# Designing a Minibinder for a Mut7-C RNase Domain Protein

The target is a bacterial protein containing a Mut7-C RNase domain.

Target sequence: MGDIKFIADIMVGRLARYLRMAGMDVSYNNHYDDAHIIETAKAESRIVLTRDALMLERRDCKNNTVKYLFIKSSKLCEQLKQVKNELGLKLEPNLIRCIECNAYLENVAKSTLEDKVPPYVYRTQKFFMYCTVCKKYYWRGTHYSNIQKYFDKIRKEQNL

Its binding site spans a ring-rich stretch around Pro118, Pro119 and Tyr120, a loop and helix running from Trp139 to Lys153, and a basic patch around Arg14 and Arg17.

The starting minibinder has 83 residues: QIYFLGGQLDAAAGALVTLFEEKGDKEKLEKVLKELNEKMEKVIEIDDEKEEKKAAKEVLKEYFEKYLAENKNNKDFKYLKFE

Computed backbone of the complex, before any changes:
């Protein structure tokens, strides 16, 4: 069993970001057209996440050359439940991937961060991650805790 | 740079902590922070991304206007963005 990789269409961008919060490799760009999505899915063995039924009428989807998951609901919580249940995934937030660009985050020494993060964050957080592509810092603050609670609800709620 | 909505929440919390520590009012600080966090938990559940971002900014702006507008010298305050 290999690592599952995704590519998401424009209609599920928020789903893509939340899957990245859970450490999943999700290719997403709001400039991708359908042809690019399908070509990338083939080249990189990615599962297509889409709400666009017309995309699924493409030859590579109909003949199963490209794997896909048709996302049934417009509601994020239902989308995450569907992905979790249909693919047998444990979705739990972590600080492995940048939610903006999908790059792996790197550990960064707190001692280098004075004046680069809010002073309260600097005083209260011990561990920091950094995206070298976006040049953004990540930490396990209050919002991260709220995201954990959100994922906990999804894991505890069985099918529908 | 704060690139994630959670960074804005943590900066607002830091500014509130500084403000209420200066006033010596720990009880009100705890109540205000609990209220802010509960509002932001509900924002996460908003399905539409545009509406979620707008609601998040409105909550943070509410607390800025209520408590923080007078204290622009607060270093956590400079990390707050309301656009």
């Amino acid at each position: 069993m290999g690592d599952i990789k995704f590519i998401a269409d424009i209609m599920v961008g928020r789903l893509a970001r939340y899957l990245r919060m859970a450490g999943m490799d999700v290719s997403y760009n709001n400039h991708y057209d359908d042809a690019h999505i399908i070509e990338t899915a083939k080249a990189e063995s990615r599962i297509v996440l889409t709400r666009d039924a017309l995309m699924l009428e493409r030859r590579d989807c109909k003949n199963n050359t490209v794997k896909y998951l048709f996302i049934k609901s417009s509601k994020l919580c239902e989308q995450l439940k569907q992905v979790k249940n249909e693919l047998g995934l444990k979705l739990e937030p972590n600080l492995i991937r940048c939610i903006e660009c999908n790059a792996y985050l790197e550990n960064v020494a707190k001692s280098t961060l004075e004046d680069k993060v809010p002073p309260y964050v600097y005083r209260t957080q011990k561990f920091f991650m950094y995206c070298t592509v976006c040049k953004k810092y990540y930490w396990r603050g209050t919002h991260y805790s709220n995201i954990q609670k959100y994922f906990d609800k999804i894991r505890k709620e069985q099918n529908l | 740079q704060i690139y994630f909505l959670g960074g804005q929440l943590d900066a607002a919390a830091g500014a509130l902590v500084t403000l209420f520590e200066e006033k010596g009012d720990k009880e009100k600080l705890e109540k205000v922070l609990k209220e802010l966090n509960e509002k932001m938990e509900k924002v996460i559940e908003i399905d539409d991304e545009k509406e979620e971002k707008k609601a998040a900014k409105e909550v943070l702006k509410e607390y800025f206007e209520k408590y923080l507008a007078e204290n622009k010298n607060n270093k956590d305050f400079k990390y707050l963005k309301f656009e």

All structures here are computed, and every verdict on binding is a prediction drawn from scoring a modeled interface. Each variant is made from, and compared with, the parent sequence, meaning the best design so far.

## 1. A13I

Binder Ala13, in helix 1, only grazes target Tyr120. What does isoleucine do here?

The variant is superior by the score and becomes the parent sequence. Ile13 rests against target Tyr120 and Thr142, so its larger nonpolar side chain probably fills space that alanine leaves open.

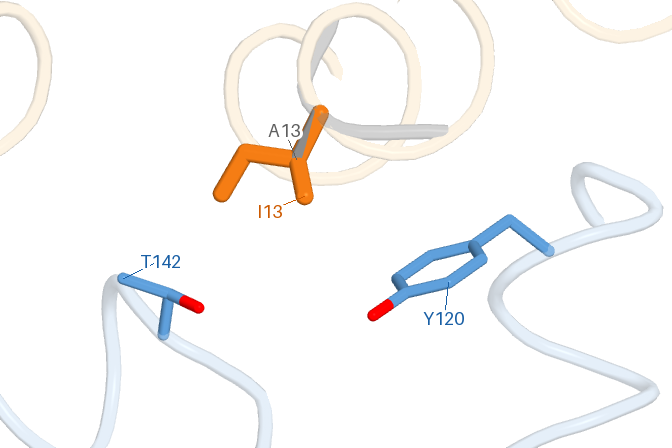
A13I beside target Tyr120 and Thr142, with the old side chain gray, the new one orange and target residues blue. These views use one predicted model apiece and draw its polar contacts as dashes; the description keeps to bonds found in a majority of the models.

## 2. A11L

Binder Ala11, in helix 1, lies against target Pro118. How does leucine compare?

Predicted affinity is about the same, and alanine stays. Leu11 also meets only Pro118, suggesting that the extra carbons find little more to cover.

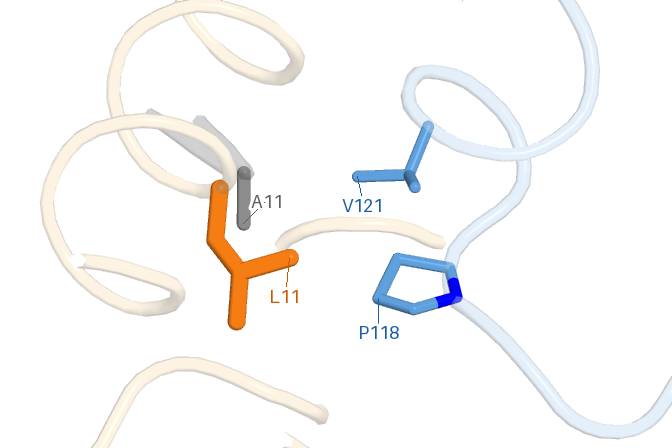
A11L with target Pro118 and Val121.

## 3. L5F+E41P+Y79L

Binder Leu5 (helix 1) touches target His143, while Glu41 (helix 2) meets target Asn146 and pairs with Lys149. Binder Tyr79 (helix 4) covers target Val117 to Pro119 and hydrogen-bonds to the backbone of Asp115 and Val117. What follows from replacing all three?

The calculation strongly disfavors the variant. It yields no reliable bound arrangement, so contacts cannot explain the result. Proline may disrupt helix 2, but its effect is not isolated.

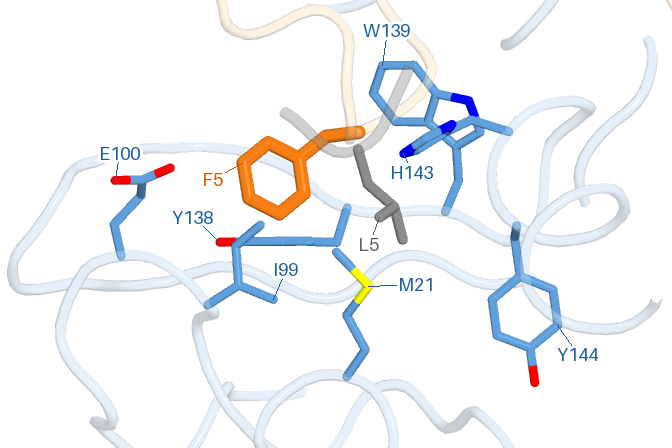
L5F amid target residues including Tyr138, Trp139, His143 and Tyr144.

## 4. A69E+D76E

Binder Ala69 sits in a loop without lasting target contact. Asp76, in binder helix 4, touches target Pro119 and hydrogen-bonds to the Tyr120 backbone. How do two glutamates fare?

The pair is predicted to be helpful, and both are kept. Glu76 preserves those contacts and also leans on Tyr120, while Glu69 finds no partner. Longer reach at position 76 is a plausible reason, though neither substitution is tested alone.

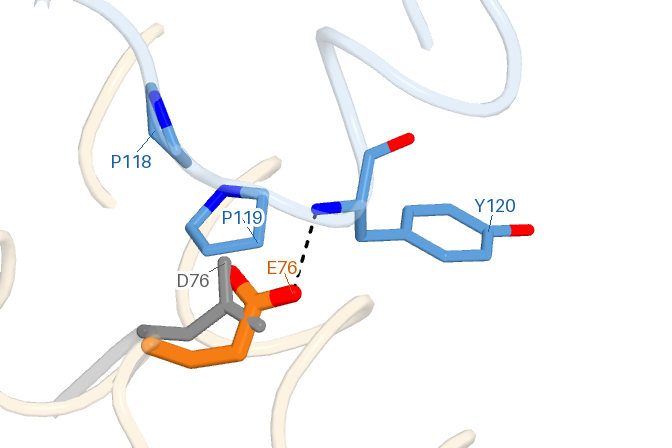
D76E with target Pro118, Pro119 and Tyr120.

## 5. I2P+V17I+T18D

Binder loop residue Ile2 brushes target Lys135 and Lys136. In binder helix 1, Val17 touches target Tyr120 and Thr18 has no regular partner. Which way does this combination go?

Predicted affinity is higher, and all three enter the parent sequence. Pro2 skims Lys136, Ile17 stays on Tyr120, and Asp18 forms a salt bridge with target Arg123. That charge pair may contribute, as may new contacts from binder Asp10 to target Val121 and Thr142.

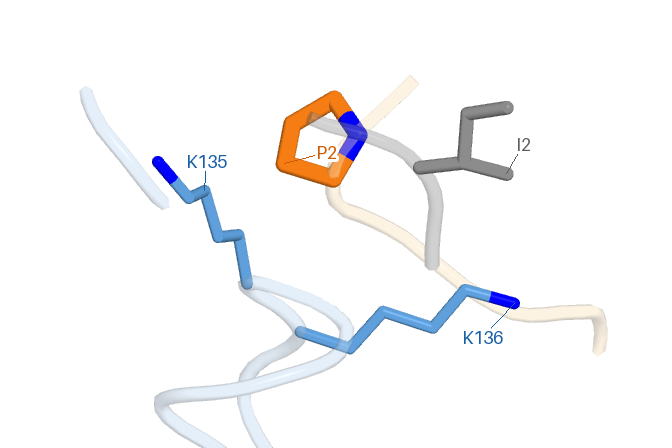
I2P with target Lys135 and Lys136.

## 6. G14N

Binder Gly14, in helix 1, lies just within reach of target Tyr120 and Arg123. What happens when it gains a side chain?

Asparagine is predicted to be very harmful, and the binder can no longer be placed with confidence. Glycine perhaps allows a close approach that asparagine obstructs.

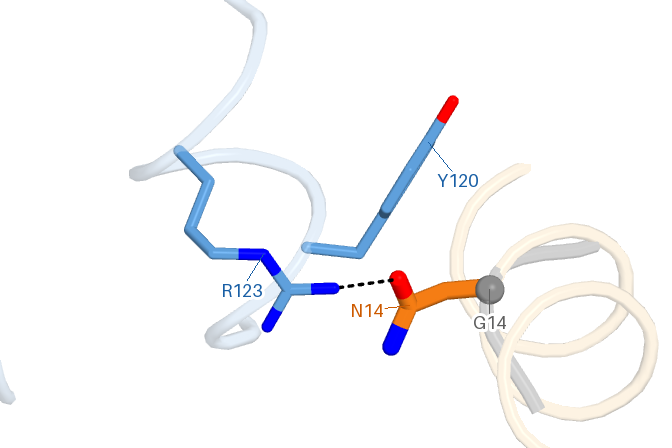
G14N with target Tyr120 and Arg123.

## 7. G6Y+I17Y

In binder helix 1, Gly6 lightly contacts target Trp139 and His143, and Ile17 sits against target Tyr120. What do two tyrosines bring?

The variant is far inferior by the score. Tyr6 meets His143 and Tyr17 meets Tyr120, but binder Asp18 loses its bridge to target Arg123, which pairs with binder Glu76 instead. The bulky rings may shift helix 1.

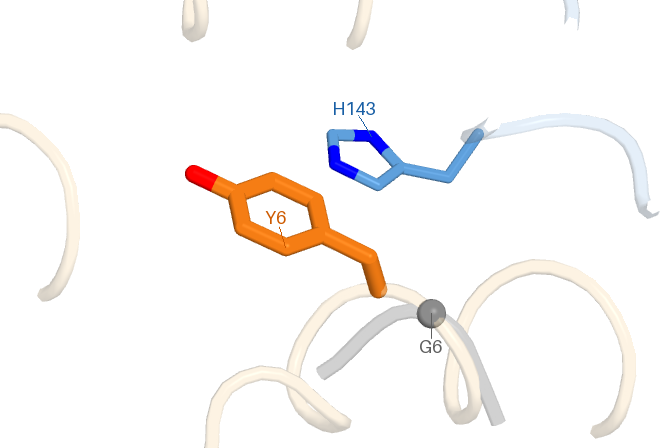
G6Y with target His143.

## 8. F4Y+D18T+N37K

Binder loop residue Phe4 touches target Tyr138, Asp18 pairs with target Arg123, and Asn37 (helix 2) hydrogen-bonds to target Asn146. How does changing them affect the prediction?

Predicted affinity is much lower. Tyr4 adds contact with target His143 and a hydrogen bond to the Trp139 backbone, Thr18 loses the salt bridge, and Lys37 trades its hydrogen bond for contact with target Thr142. The polar losses probably outweigh the gains.

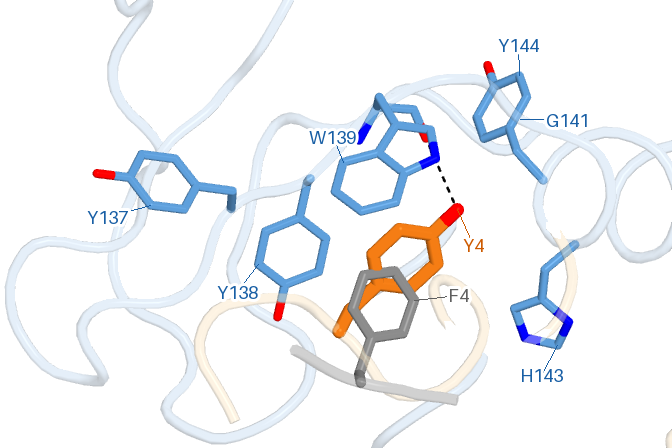
F4Y near target residues including Tyr138, Trp139 and His143.

## 9. D18I

Binder Asp18 pairs with target Arg123. What if it alone becomes nonpolar?

This substitution is heavily disfavored by the calculation. Ile18 hardly reaches Arg123, and binder Asp10 loses its contact with target Val121 and a hydrogen bond to Thr142. Aspartate seems to supply charge attraction and help seat helix 1.

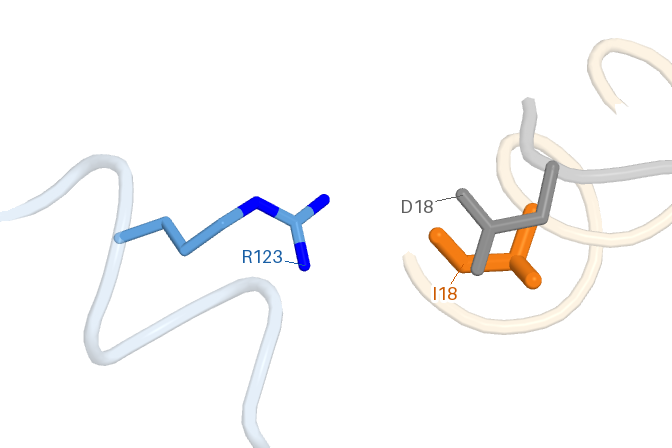
D18I with target Arg123.

## 10. E52Y+E76Y

Binder Glu52 (helix 3) forms a salt bridge with target Arg14, and binder Glu76 engages target Pro119 and Tyr120. How do aromatic replacements perform?

By the score, they are markedly inferior. Tyr52 touches Arg14 without a charge pair, and Tyr76 retains only Pro119. Binder Asp10 also loses its hydrogen bond to target Trp139. The rings apparently cannot compensate for these polar interactions.

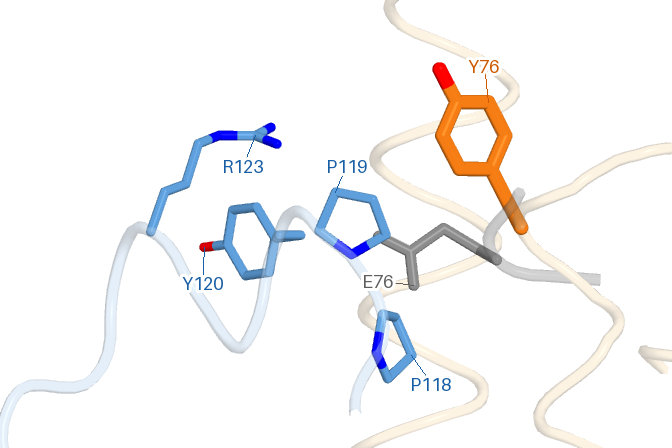
E76Y with target Pro118, Pro119, Tyr120 and Arg123.

## 11. L9I+A11M+Y79F

In binder helix 1, Leu9 touches target Thr142 and His143, and Ala11 touches target Pro118. Binder Tyr79 lies along target Lys116 to Pro119, hydrogen-bonding to the nearby backbone. What comes of these nonpolar replacements?

Together they are predicted to be very harmful. Ile9 loses His143, Met11 leaves Pro118, and Phe79 keeps its packing but lacks the hydroxyl for hydrogen bonding. Any of these losses could contribute.

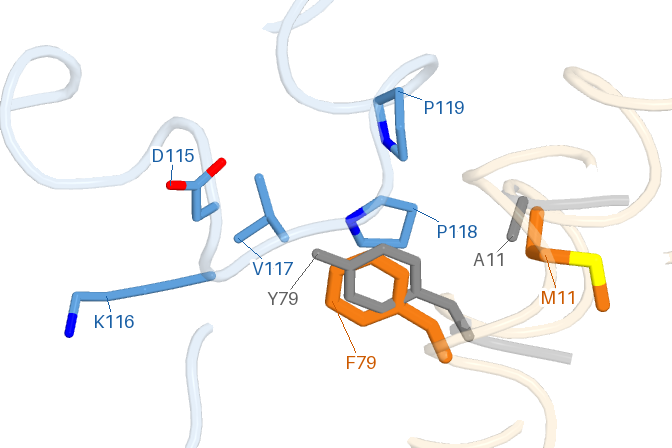
Y79F and A11M with target Asp115 through Pro119.

## 12. E41R+I44V+E76I

Binder Glu41 pairs with target Lys149, and binder Glu76 meets target Pro119 and Tyr120. Binder Ile44 (helix 2) nestles among target His143, Asn146, Ile147 and Tyr150, its backbone bonding to target Arg14. Where does this variant land?

It falls far below the parent sequence in predicted affinity. Arg41 puts positive charge beside Lys149, Val44 loses His143 and Asn146, and Ile76 disengages. Repulsion and reduced packing are both likely factors.

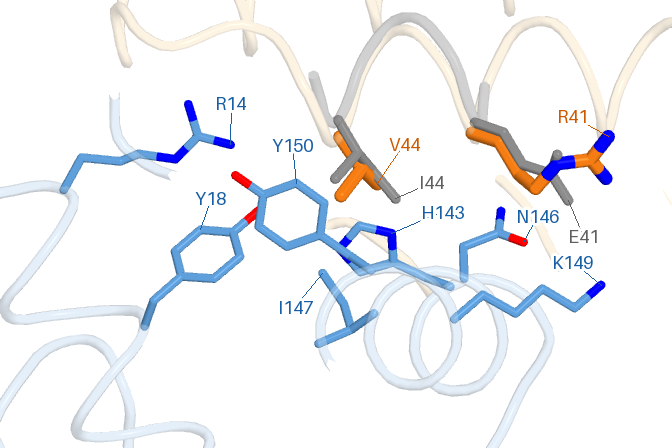
I44V and E41R near target residues including Asn146, Ile147, Lys149 and Tyr150.

## 13. Y3L+N37D+E45D

Binder loop residue Tyr3 has no consistent partner, and Asn37 bonds to target Asn146. Binder Glu45 (helix 2) touches target Tyr150 and pairs with Lys153. What is the net effect of replacing them?

The calculation disfavors this set by a wide margin. Leu3 reaches target Pro118, but Asp37 loses its hydrogen bond, and Asp45 exchanges both partners for a bond from its backbone to target Arg14. Aspartate may be too short at position 45, although binder Asp18 also loses its bridge.

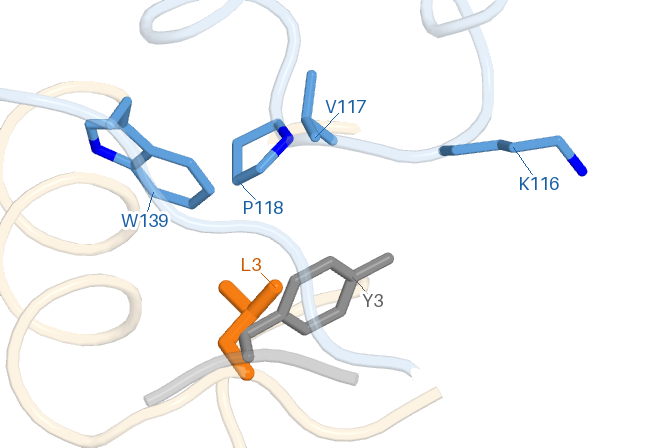
Y3L with target Lys116, Val117, Pro118 and Trp139.

## 14. Y3Q+F4W+I44Y

Binder Tyr3 is unengaged, Phe4 touches target Tyr138, and Ile44 contacts both target Arg14 and the target helix around Ile147. How does redistributing the aromatic rings turn out?

The variant is inferior by the score. Gln3 pairs backbones with target Tyr137 and touches Tyr138, Trp4 merely brushes target Lys136, and Tyr44 keeps only His143. Binder Asp18 and Glu41 lose their salt bridges, suggesting that the binder shifts to accommodate the changes.

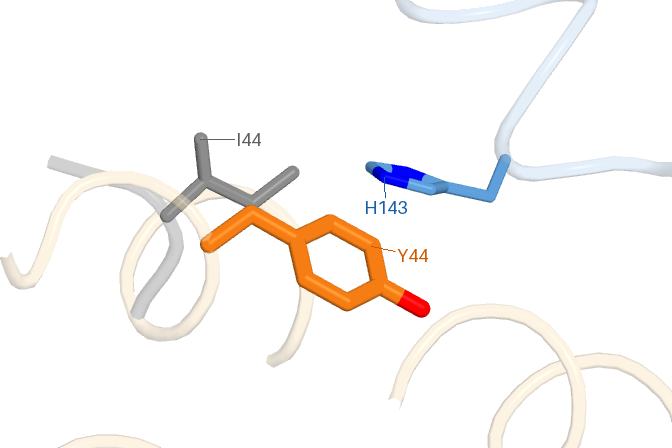
I44Y with target His143, the old binder overlaid on the new pose.

## 15. G7A+E70K+F77V

Binder Gly7 (helix 1) grazes target Pro118 and Trp139, while binder Glu70 (loop) and Phe77 (helix 4) lack lasting target contacts. What do these substitutions do?

They are favored by the calculation and kept. Ala7 settles against Trp139, while Lys70 and Val77 remain unengaged. Binder Glu76 gains a salt bridge to target Arg123, though binder Tyr79 loses its hold on target Asp115 and Lys116. The added methyl may fill a small gap, but its share is unknown.

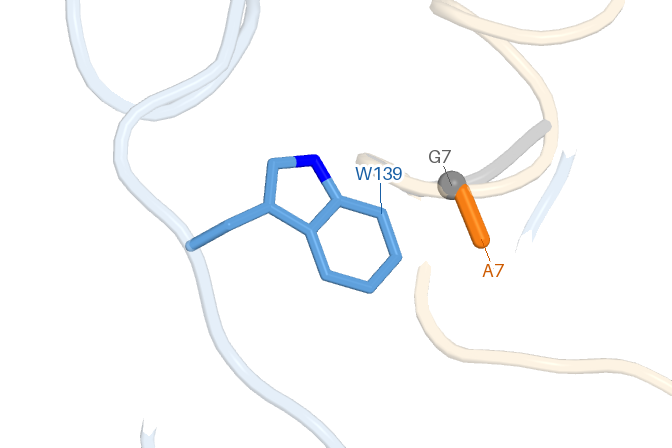
G7A with target Trp139.

## What the target wants from a binder

Variant 15 is the best overall and far superior to the start by the score. It carries I2P+G7A+A13I+V17I+T18D+A69E+E70K+D76E+F77V.

Final sequence: QPYFLGAQLDAAIGALIDLFEEKGDKEKLEKVLKELNEKMEKVIEIDDEKEEKKAAKEVLKEYFEKYLEKNKNNKEVKYLKFE

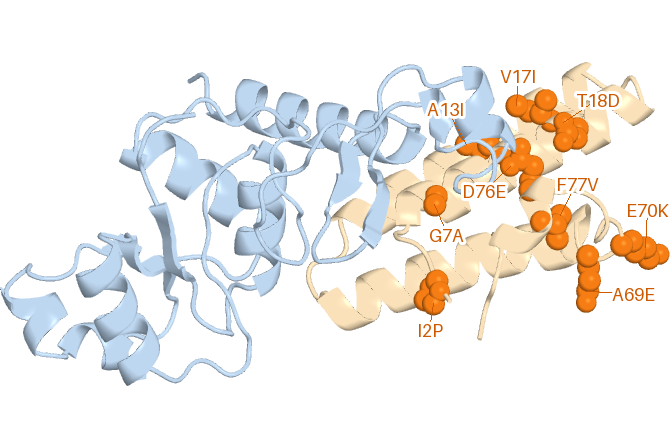
The final complex, with the target pale blue, the binder pale orange and side chains that differ from the start as orange spheres.

On binder helix 1, the predictions favor closely fitted nonpolar side chains: Ala7 against target Trp139, Leu9 against Thr142 and His143, Ala11 against Pro118 (leucine is tolerated), and Ile13 and Ile17 against Tyr120. Binder Asp10 hydrogen-bonds to target Trp139 and Thr142, and binder Asp18 pairs with target Arg123. Single substitutions give the clearest support to Ile13, Gly14 and Asp18.

In helices 2 and 3, the favored designs keep binder Ile44 against the target helix and binder Asn37 bonded to target Asn146. Around them, binder Glu41, Glu45, Glu49 and Glu52 pair with target Lys149, Lys153, Arg17 and Arg14, respectively. In helix 4, binder Glu76 and Tyr79 combine packing with hydrogen bonds to the target backbone.

The predictions disfavor asparagine at binder position 14 and isoleucine at 18. They also disfavor combinations that break charge pairs, remove the Tyr79 hydroxyl, put proline in helix 2, or place tyrosine at binder positions 6, 17 or 44, though the individual costs within those combinations remain uncertain.